Substitutions in an antibody Fv against a Tenacibaculum HK97 gp10 family phage protein

The starting design is an antibody Fv that sits across helices and neighboring loops of its target, an HK97 gp10 family phage protein from Tenacibaculum. All structures and binding changes here are computed, and none is confirmed by measurement.

Target: MATLKEQLDRVKKLNPTRISKILFDSIRSIEKDLIEINTENQLSEGVDSEGKRLFNKRTKRSVYSPLTEEISGGRKKAGTPYTLEDTGDFYKGFFIETKKDKAVFSSKDSKTPLLVAEYGEIFGLTDKNLEAVIQKKLLPLLQKEIRRTLGI

Starting design: VH: QVQLVQSGAEVKKPGASVKVSCKASGYTFTFWLINWVRQAPRQGLEWMGMIDPADGETRYAQKFKDRVTMTRDTSTSTVYMELSSLRSEDTAVYYCARSPIFFGSPGPFNYWGQGTLVTVSS VL: DIVMTQTPLSLSVTPGQPASISCRSSESLVDDEGRNALYWYLHKPGQPPQLLIYLASQRRSGVPDRFSGSGSGTDFTLKISRVEAEDVGVYYCMQSRQFPITFGGGTKVEIK

This is the structural model for those sequences.
């Protein structure tokens, strides 16, 4: 059994700054996987980050119009949900930026400000997907790294 | 460049077991589910079960429940499917396929291994 | 178990002509979010299956726009507006609404 002094020294290593670093290092280690969920398993399925169907706030629509189908030469079928994929540049531009107390999803694509203005909450995981990721993937990573820091 | 690479073809006798491997690369191995799907000659695709590589949790189709075991080795990023008490009707190509983590069901199989032919003959 | 019924079993198509494949489920595939948990795959000779369509109607990135999916609830359709030689193979629908995951019986598409 470790001495009380040894146990106290280990606990002192686990301060708020250290915990934040462990958390953000863990998020960065699965960054590509998190982005894939936001793009391929949410947006590509016509779903925003709140779990709702993608909805254009300006036009009040959630599906391509007959005019859009005609203009696209049939590539965008009328009545099918938006995905925001178009050329793929929006999806390819995805990154996660870690700031002081949060991790932020965004895209470097030039259309990003327009898409946010028109569609709203399009970055990040839905509550359901986030809960799954936290419980099954992120917490085990954190626990492993916290144990390594504490020597247990 | 997600890739799933399976072990080579096998020939087995009735009553034997086979263990097919699926080595993953290009993504975080423990983040995604691995499913096993087979196709017998002139038959369609049949789902056998799945494994979560993070904790080894499995779900098997009822048909295979008593004969299939799925395992993983996180150090080699490899999933294994073992099918025991082989019969001639188990002759098939066996595929591993990756799917997203969702509660309730696995979602779409977006990446597949190349397939492993298992032949069961007397 | 949800039974997936695909028709026809095979199609022989002149290049440039349309093809239509039906998939019917024994139970509704609408999930808790109101989406159809139905996916389409193409299994080309000598290759593993490839995902074409998400959630009944959403084309995967890189899939040609001649492919379109439609339908809801229990009845679904995959259409190829102009069949090309590279489209040869067996098409499968798959449901992921509930365990066990089940596939349709497949539709073989050939060129005349």
């Amino acid at each position: 059994m470790a001495t009380l002094k040894e146990q106290l020294d280990r606990v002192k290593k686990l301060n708020p700054t250290r915990i934040s670093k462990i958390l953000f290092d863990s998020i960065r280690s699965i960054e590509k996987d998190l982005i894939e969920i936001n793009t391929e398993n949410q947006l590509s399925e016509g779903v925003d980050s709140e779990g709702k169907r993608l909805f254009n706030k300006r036009t009040k629509r959630s599906v391509y119009s007959p005019l859009t189908e005609e203009i696209s030469g049939g590539r965008k079928k009328a009545g099918t949900p938006y995905t925001l994929e178009d050329t793929g540049d929006f999806y390819k531009g995805f990154f996660i930026e870690t700031k002081k107390d949060k991790a932020v999803f965004s895209s470097k694509d030039s259309k990003t400000p327009l898409l946010v203005a028109e569609y709203g909450e399009i970055f990040g995981l839905t509550d359901k997907n986030l809960e799954a990721v936290i419980q099954k993937k992120l917490l085990p990573l954190l626990q492993k790294e916290i144990r390594r820091t504490l020597g247990i | 460049q997600v890739q799933l690479v399976q072990s080579g073809a096998e020939v087995k006798k009735p009553g034997a077991s086979v263990k097919v491997s699926c080595k993953a690369s290009g993504y975080t191995f423990t983040f995604w589910l691995i499913n096993w799907v087979r196709q017998a000659p002139r038959q369609g695709l049949e789902w056998m079960g799945m494994i979560d590589p993070a904790d080894g949790e499995t779900r098997y189709a009822q048909k295979f429940k008593d004969r299939v075991t799925m395992t993983r080795d996180t150090s080699t990023s490899t999933v294994y499917m073992e099918l025991s008490s082989l019969r001639s009707e188990d002759t098939a190509v066996y595929y591993c396929a990756r799917s997203p983590i969702f509660f309730g069901s696995p979602g779409p199989f977006n990446y597949w291994g190349q397939g492993t032919l298992v032949t069961v003959s007397s | 178990d949800i039974v997936m019924t695909q028709t026809p079993l095979s199609l022989s198509v002149t290049p440039g002509q349309p093809a239509s494949i039906s998939c019917r489920s024994s139970e509704s595939l609408v999930d808790d979010e109101g989406r159809n948990a139905l996916y389409w795959y193409l299994h080309k000779p000598g290759q593993p299956p490839q995902l074409l369509i998400y959630l009944a109607s959403q084309r995967r990135s890189g899939v040609p726009d001649r492919f379109s999916g439609s339908g809801s609830g229990t009845d679904f359709t995959l259409k190829i507006s102009r069949v090309e030689a590279e489209d040869v193979g067996v098409y499968y629908c798959m449901q992921s609404r509930q365990f066990p995951i089940t596939f349709g019986g497949g539709t073989k598409v050939e060129i005349k």

Numbering is sequential along each chain. Binder residues are marked HC (heavy chain) or LC (light chain), and unmarked residues belong to the target.

In CDR-H1, HC Phe31 lies on a largely hydrophobic patch that includes Ile30, Leu34, Ile37 and Val133, while HC Trp32 hydrogen-bonds to Asp33. HC Asp52 forms a salt bridge with Lys137, and HC Arg98 with Glu36. The light chain pairs charges with Glu40, Glu45 and Lys128, and its CDR-L2 reaches the loop residues Arg75 and Glu85. Each design is made from and compared with the best so far, called the parent.

1. With HC Thr30→Gln/HC Trp32→Arg, the binder is predicted to grip the target far worse. In the parent, HC Thr30 makes a backbone hydrogen bond with Lys137, and HC Trp32 lies against Asp33 and Glu36. Arginine might seem suited to those acids, but it lacks the broad, rigid indole ring. The variant cannot be placed reliably, and neither substitution can be blamed alone.

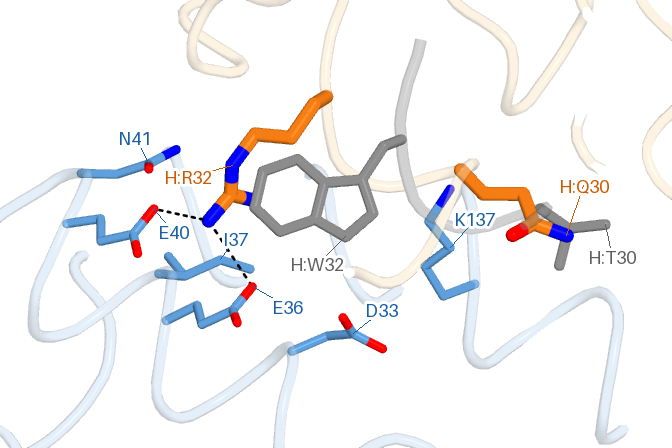
HC Thr30→Gln/HC Trp32→Arg near Asp33, Glu36 and Lys137, with old side chains gray, new ones orange and target residues blue. Dashes in these pictures mark polar contacts in a single prediction; the discussion ignores those that don't recur across predictions.

2. For LC Gln58→Lys, predicted affinity is sharply down. This CDR-L2 glutamine only brushes Ser44, Glu45, Pro81 and Thr83, and the variant has no dependable pose. Such light contacts do not explain the loss, although the site may accommodate a neutral amide more easily than a longer, charged side chain.

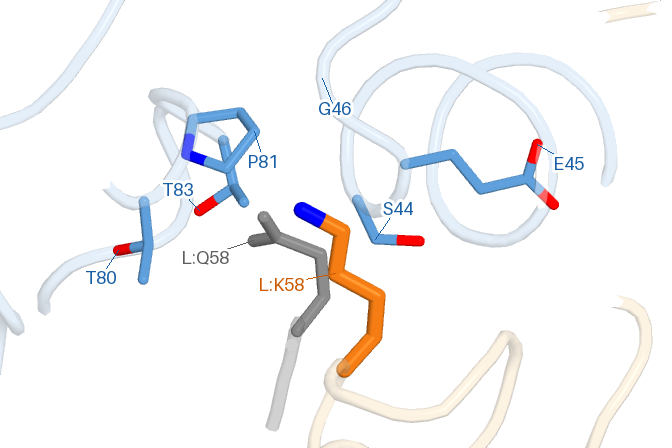
LC Gln58→Lys beside Ser44, Glu45, Pro81 and Thr83.

3. HC Asn110→Ser/LC Arg35→Tyr strongly disfavors binding in the model. In the parent, HC Asn110 of CDR-H3 hydrogen-bonds to Glu36, and LC Arg35 of CDR-L1 forms a salt bridge with Glu45. The new contacts are uncertain, but serine is shorter and tyrosine is uncharged, so either could weaken the hold on these acidic helix residues.

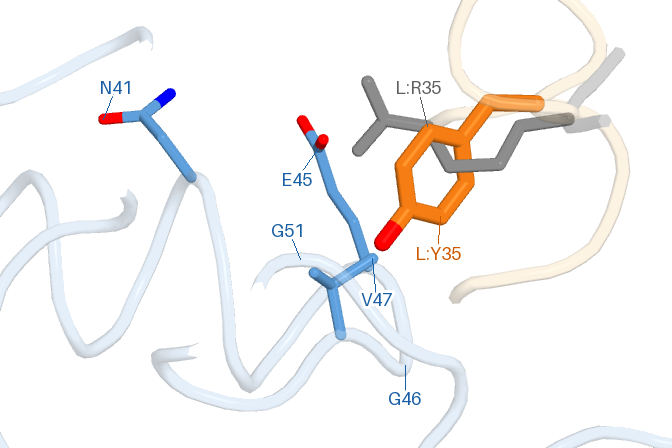
LC Arg35→Tyr, laid onto the parent's pose, near Glu45 and Val47.

4. Modeling suggests that LC Ala37→Leu/LC Gln58→Lys greatly loosens binding relative to the parent. LC Ala37, in CDR-L1, has no steady target contact, and no clear binding mode emerges for the variant. The lysine produces a large loss by itself in design 2, so this result says little about the leucine.

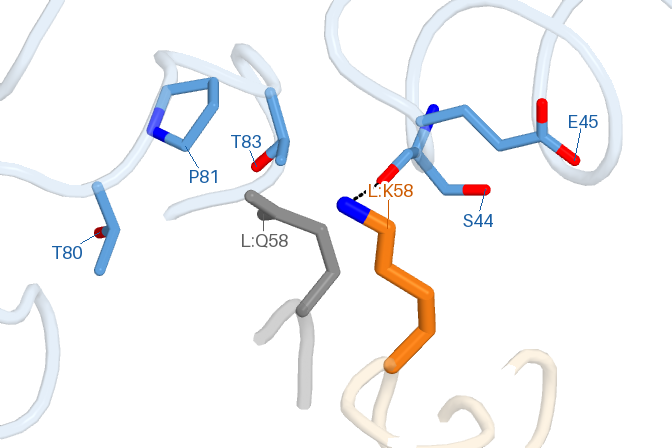
LC Gln58→Lys with Glu45, Thr80, Pro81 and Thr83.

5. For HC Trp32→Phe/LC Gln58→Lys, the computed result is a large loss of binding. Phenylalanine remains aromatic but lacks the ring NH that lets tryptophan donate a hydrogen bond to an acid such as Asp33. With the pose unresolved and the lysine again present, the phenylalanine's own effect cannot be read.

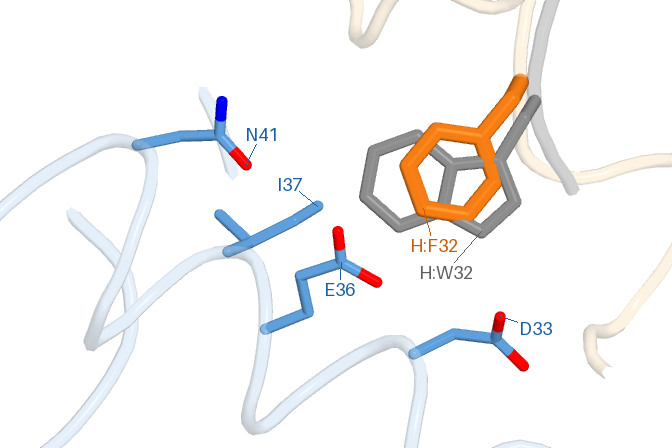
HC Trp32→Phe, overlaid on the parent's pose, beside Asp33, Glu36 and Ile37.

6. With LC Arg59→Tyr/LC Ser61→Asn, the binder is predicted to grip better. In CDR-L2, LC Tyr59 keeps the arginine's hydrogen bond to the Arg75 backbone and adds packing against Lys77. A ring plausibly suits this basic loop better than another positive charge does. LC Asn61 rests against Glu85, where serine made a hydrogen bond. Elsewhere, LC Gln58 engages Glu45 and HC Ile101 reaches Ala132, while HC Asn110 loses its bond to Glu36. The substitutions share the credit, and this design becomes the parent.

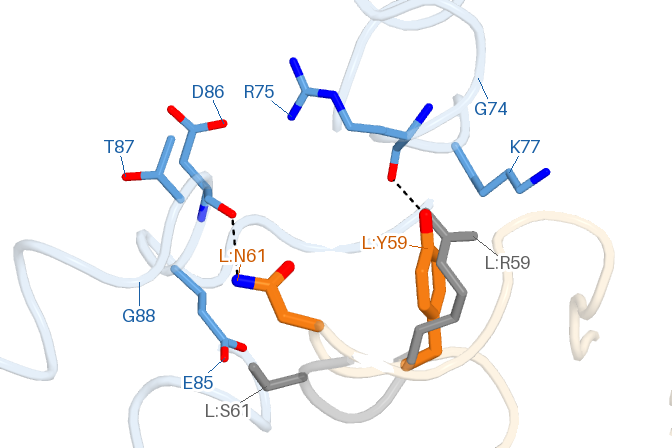
LC Arg59→Tyr/LC Ser61→Asn near Arg75, Lys77 and Glu85.

7. For HC Phe102→Ile/HC Phe109→Leu, predicted affinity is up. Neither CDR-H3 position touches the target consistently before or after, so direct contacts do not explain the gain. Smaller hydrophobic side chains may let the loop settle more favorably. Both substitutions are carried forward.

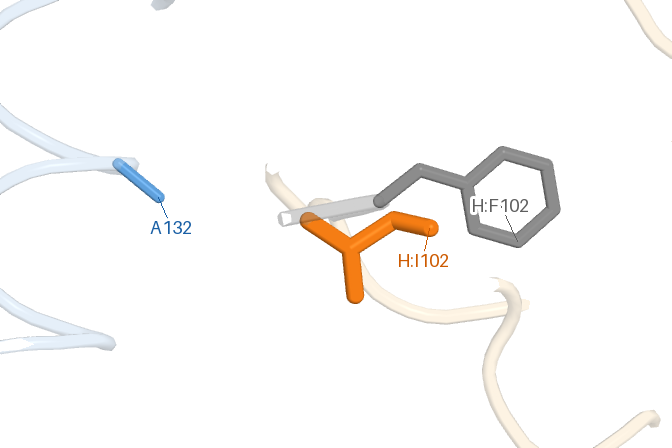
HC Phe102→Ile shown with Ala132.

8. HC Trp32→Lys is predicted to disfavor binding heavily. In the current parent, the tryptophan hydrogen-bonds to Asp33 and covers Asp33, Glu36 and Ile37, whereas the lysine variant finds no convincing placement. This single substitution suggests that a complementary charge cannot replace the indole's combination of flat surface and hydrogen bonding.

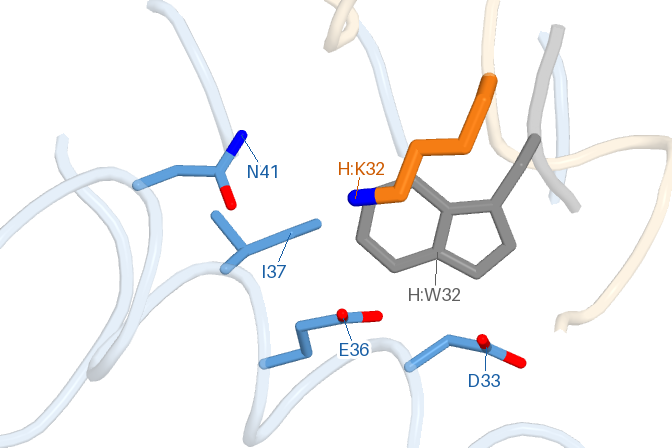
HC Trp32→Lys beside Asp33, Glu36 and Ile37.

9. The modeled complex suggests that HC Trp32→Phe/LC Glu33→Asp greatly loosens binding. HC Phe32 still lies against Asp33 and Glu36, but the hydrogen bond and the Ile37 contact are gone. In CDR-L1, LC Asp33 forms a salt bridge with Lys128, which the parent's glutamate only grazes, and LC Asp65 gains contact with Gly74. The missing indole is therefore the likelier cause, though the pair does not isolate it.

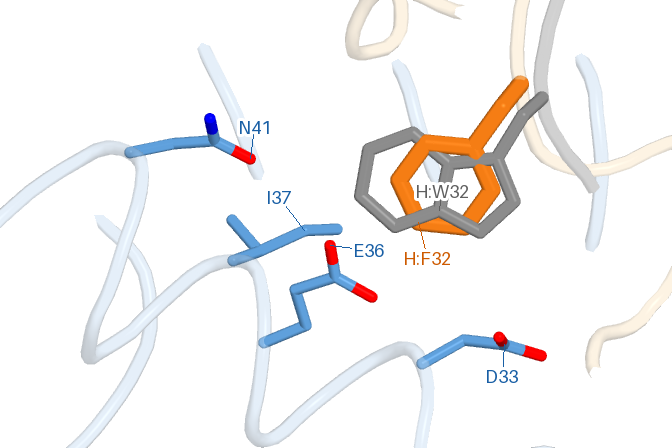
HC Trp32→Phe with Asp33, Glu36, Ile37 and Asn41.

10. For HC Phe31→His/LC Tyr39→Asp, the result is a steep predicted loss relative to the parent. HC Phe31 covers Ile30, Leu34, Ile37 and Val133, which should suit a smaller, more polar histidine less well. LC Tyr39 in CDR-L1 just reaches Glu45, which an aspartate could repel. Either explanation is possible, as the variant's pose is uncertain.

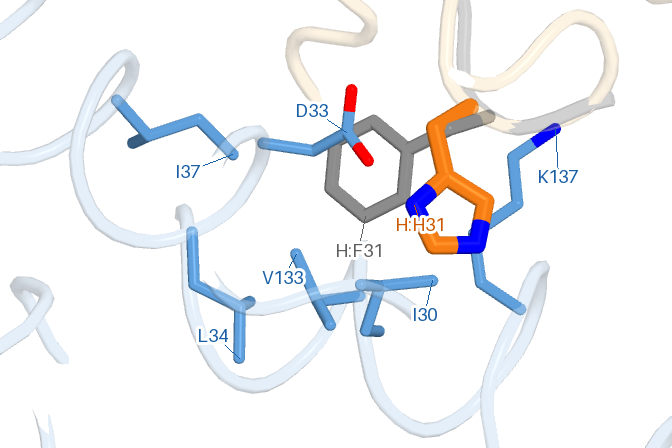
HC Phe31→His, laid onto the parent's pose, among Ile30, Leu34, Ile37 and Val133.

11. With HC Trp32→His/LC Gln58→Tyr, the binder is expected to grip far worse. Histidine can donate a hydrogen bond but offers the helix less surface than tryptophan. LC Gln58 now sits against Glu45 and Pro81, where a tyrosine ring may be too bulky. No trustworthy structure is available to help separate these effects.

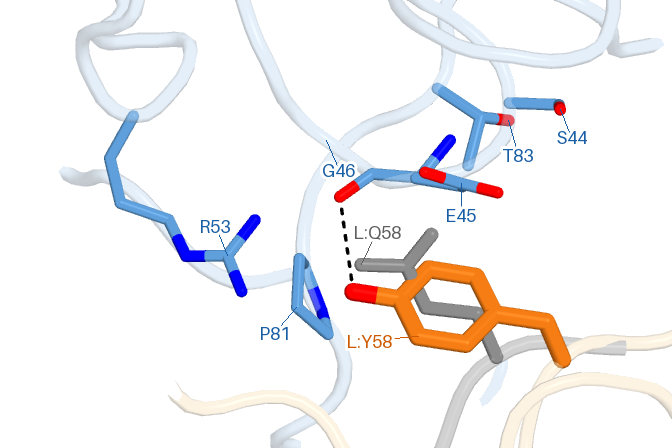
LC Gln58→Tyr near Glu45, Arg53 and Pro81.

12. For HC Tyr27→Glu/HC Ile102→Phe, computed affinity is far down. HC Tyr27 in CDR-H1 lightly touches Asp33, so glutamate could bring like charges together. The other substitution undoes part of design 7, at a position without steady contact in the parent. The variant does not settle into a reliable pose, and the cause remains open.

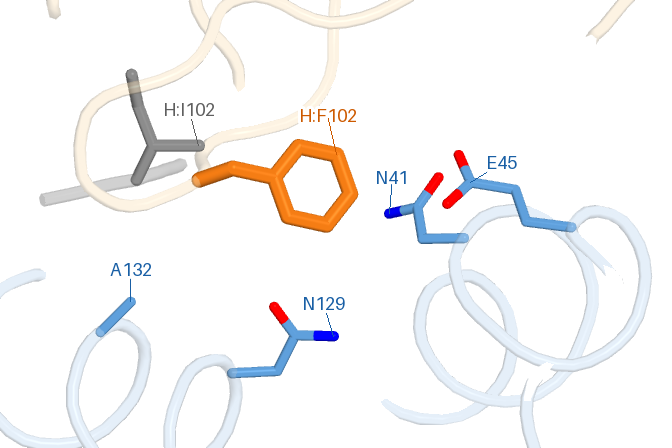
HC Ile102→Phe with Asn41, Glu45, Asn129 and Ala132.

13. LC Tyr59→Asn strongly disfavors predicted binding. The parent's tyrosine lies against Lys77, while the asparagine's contacts cannot be assigned. A short amide probably cannot cover the lysine's hydrocarbon stem as a ring does, which also fits the gain when tyrosine replaces arginine in design 6.

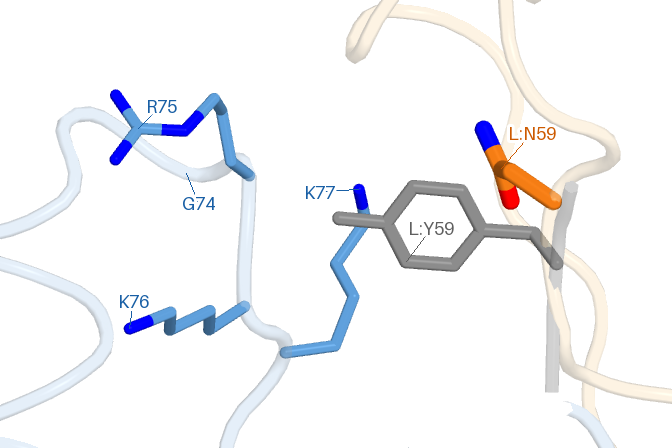
LC Tyr59→Asn beside Gly74, Arg75, Lys76 and Lys77.

14. The modeled complex suggests that HC Ile101→Pro tightens binding. The isoleucine in CDR-H3 contacts Ala132 and Lys137. Proline keeps Lys137 and exchanges Ala132 for Ile37, joining the patch occupied by HC Phe31. Next to HC Pro100, it may also stiffen the loop in a useful shape. This design becomes the parent.

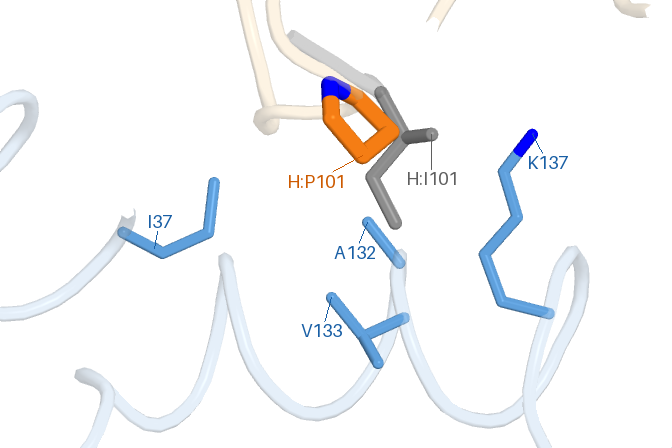
HC Ile101→Pro among Ile37, Ala132, Val133 and Lys137.

15. For HC Asp52→Tyr, the computed result is a large loss of binding. The aspartate in CDR-H2 forms a salt bridge with Lys137, and the variant cannot be positioned with confidence. Tyrosine removes the charge and adds bulk, either of which could disturb the cluster of heavy-chain residues around that lysine.

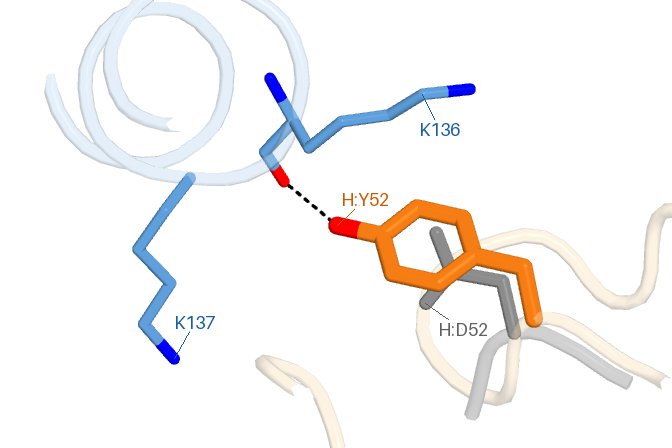
HC Asp52→Tyr near Lys136 and Lys137.

16. With HC Pro108→Asn/LC Tyr54→Ser, the binder is predicted to grip about the same. The framework residue LC Tyr54 hydrogen-bonds to and rests against Ser44, whereas serine makes no lasting contact. HC position 108 in CDR-H3 only skims the surface around Asn41 with either residue. HC Ile102 gains contact with Asn41, while contacts with Asn129, Val47 and Gly74 are lost elsewhere. These changes do not readily explain a tie, and the parent is retained.

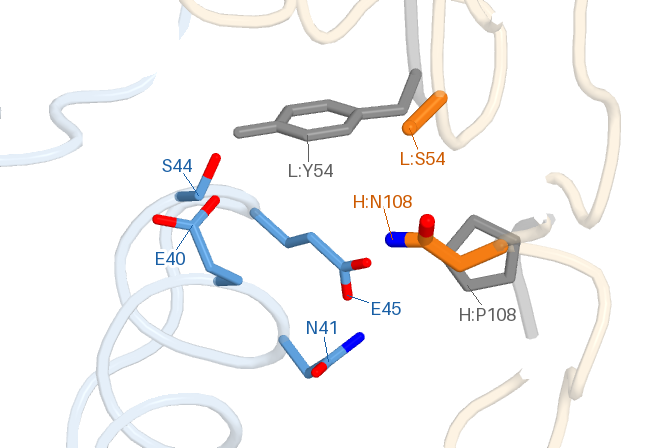
HC Pro108→Asn/LC Tyr54→Ser near Glu40, Asn41, Ser44 and Glu45.

17. For LC Arg35→Glu/LC Ser57→Tyr, predicted affinity is down. The charge reversal gives up the Glu45 salt bridge and Val47 packing for a salt bridge with Arg53. In CDR-L2, LC Tyr57 packs against Pro81, which serine hardly reaches. CDR-H3 contacts also rearrange, and HC Thr28 leaves Ile30. The new interactions apparently do not repay those lost, and neither substitution is kept.

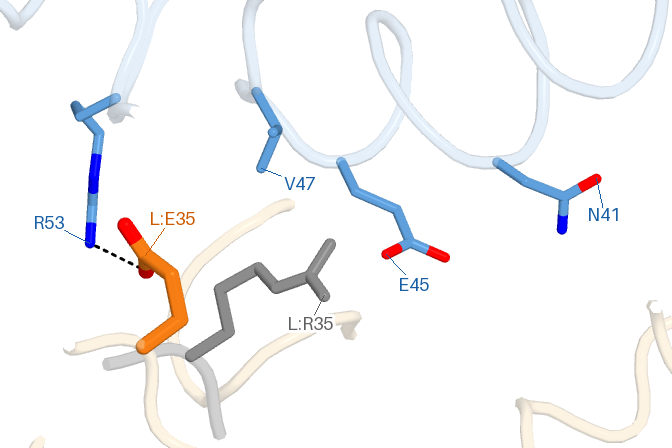
LC Arg35→Glu with Glu45, Val47 and Arg53.

The best of the series is design 14, which combines HC Ile101→Pro/HC Phe102→Ile/HC Phe109→Leu with LC Arg59→Tyr/LC Ser61→Asn. It is predicted to bind far better than the starting design, with moderate confidence in the modeled interface.

Final design: VH: QVQLVQSGAEVKKPGASVKVSCKASGYTFTFWLINWVRQAPRQGLEWMGMIDPADGETRYAQKFKDRVTMTRDTSTSTVYMELSSLRSEDTAVYYCARSPPIFGSPGPLNYWGQGTLVTVSS VL: DIVMTQTPLSLSVTPGQPASISCRSSESLVDDEGRNALYWYLHKPGQPPQLLIYLASQYRNGVPDRFSGSGSGTDFTLKISRVEAEDVGVYYCMQSRQFPITFGGGTKVEIK

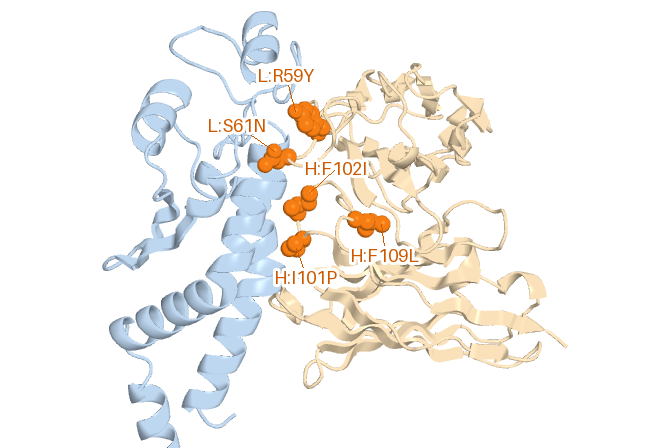
The whole final complex, with the target pale blue, the binder pale orange and side chains that differ from the start as orange spheres.

On the target's helices, the predictions favor a hydrophobic center edged by matching charges. HC Phe31 covers the patch around Ile37 and Val133, and HC Pro101 joins it at Ile37. HC Trp32 supplies both a broad ring and a hydrogen bond to Asp33, and every design replacing it fares far worse, although only lysine is tested alone. Around this center, acidic HC Asp52 meets Lys137, while HC Arg98, LC Arg60 and LC Arg35 meet Glu36, Glu40 and Glu45, respectively.

Toward the target's loops, the predictions favor an aromatic LC Tyr59 against Lys77 and a neutral LC Gln58 beside Glu45 and Pro81. In CDR-H3, aliphatic residues at HC positions 102 and 109 are preferred as a pair over phenylalanines. HC position 108 and LC position 54 appear more tolerant, at least when changed together. The predictions argue against shrinking the rings at HC position 32 and LC position 59, giving up the salt bridges to Lys137 and Glu45, or adding a positive charge merely because a target acid lies nearby.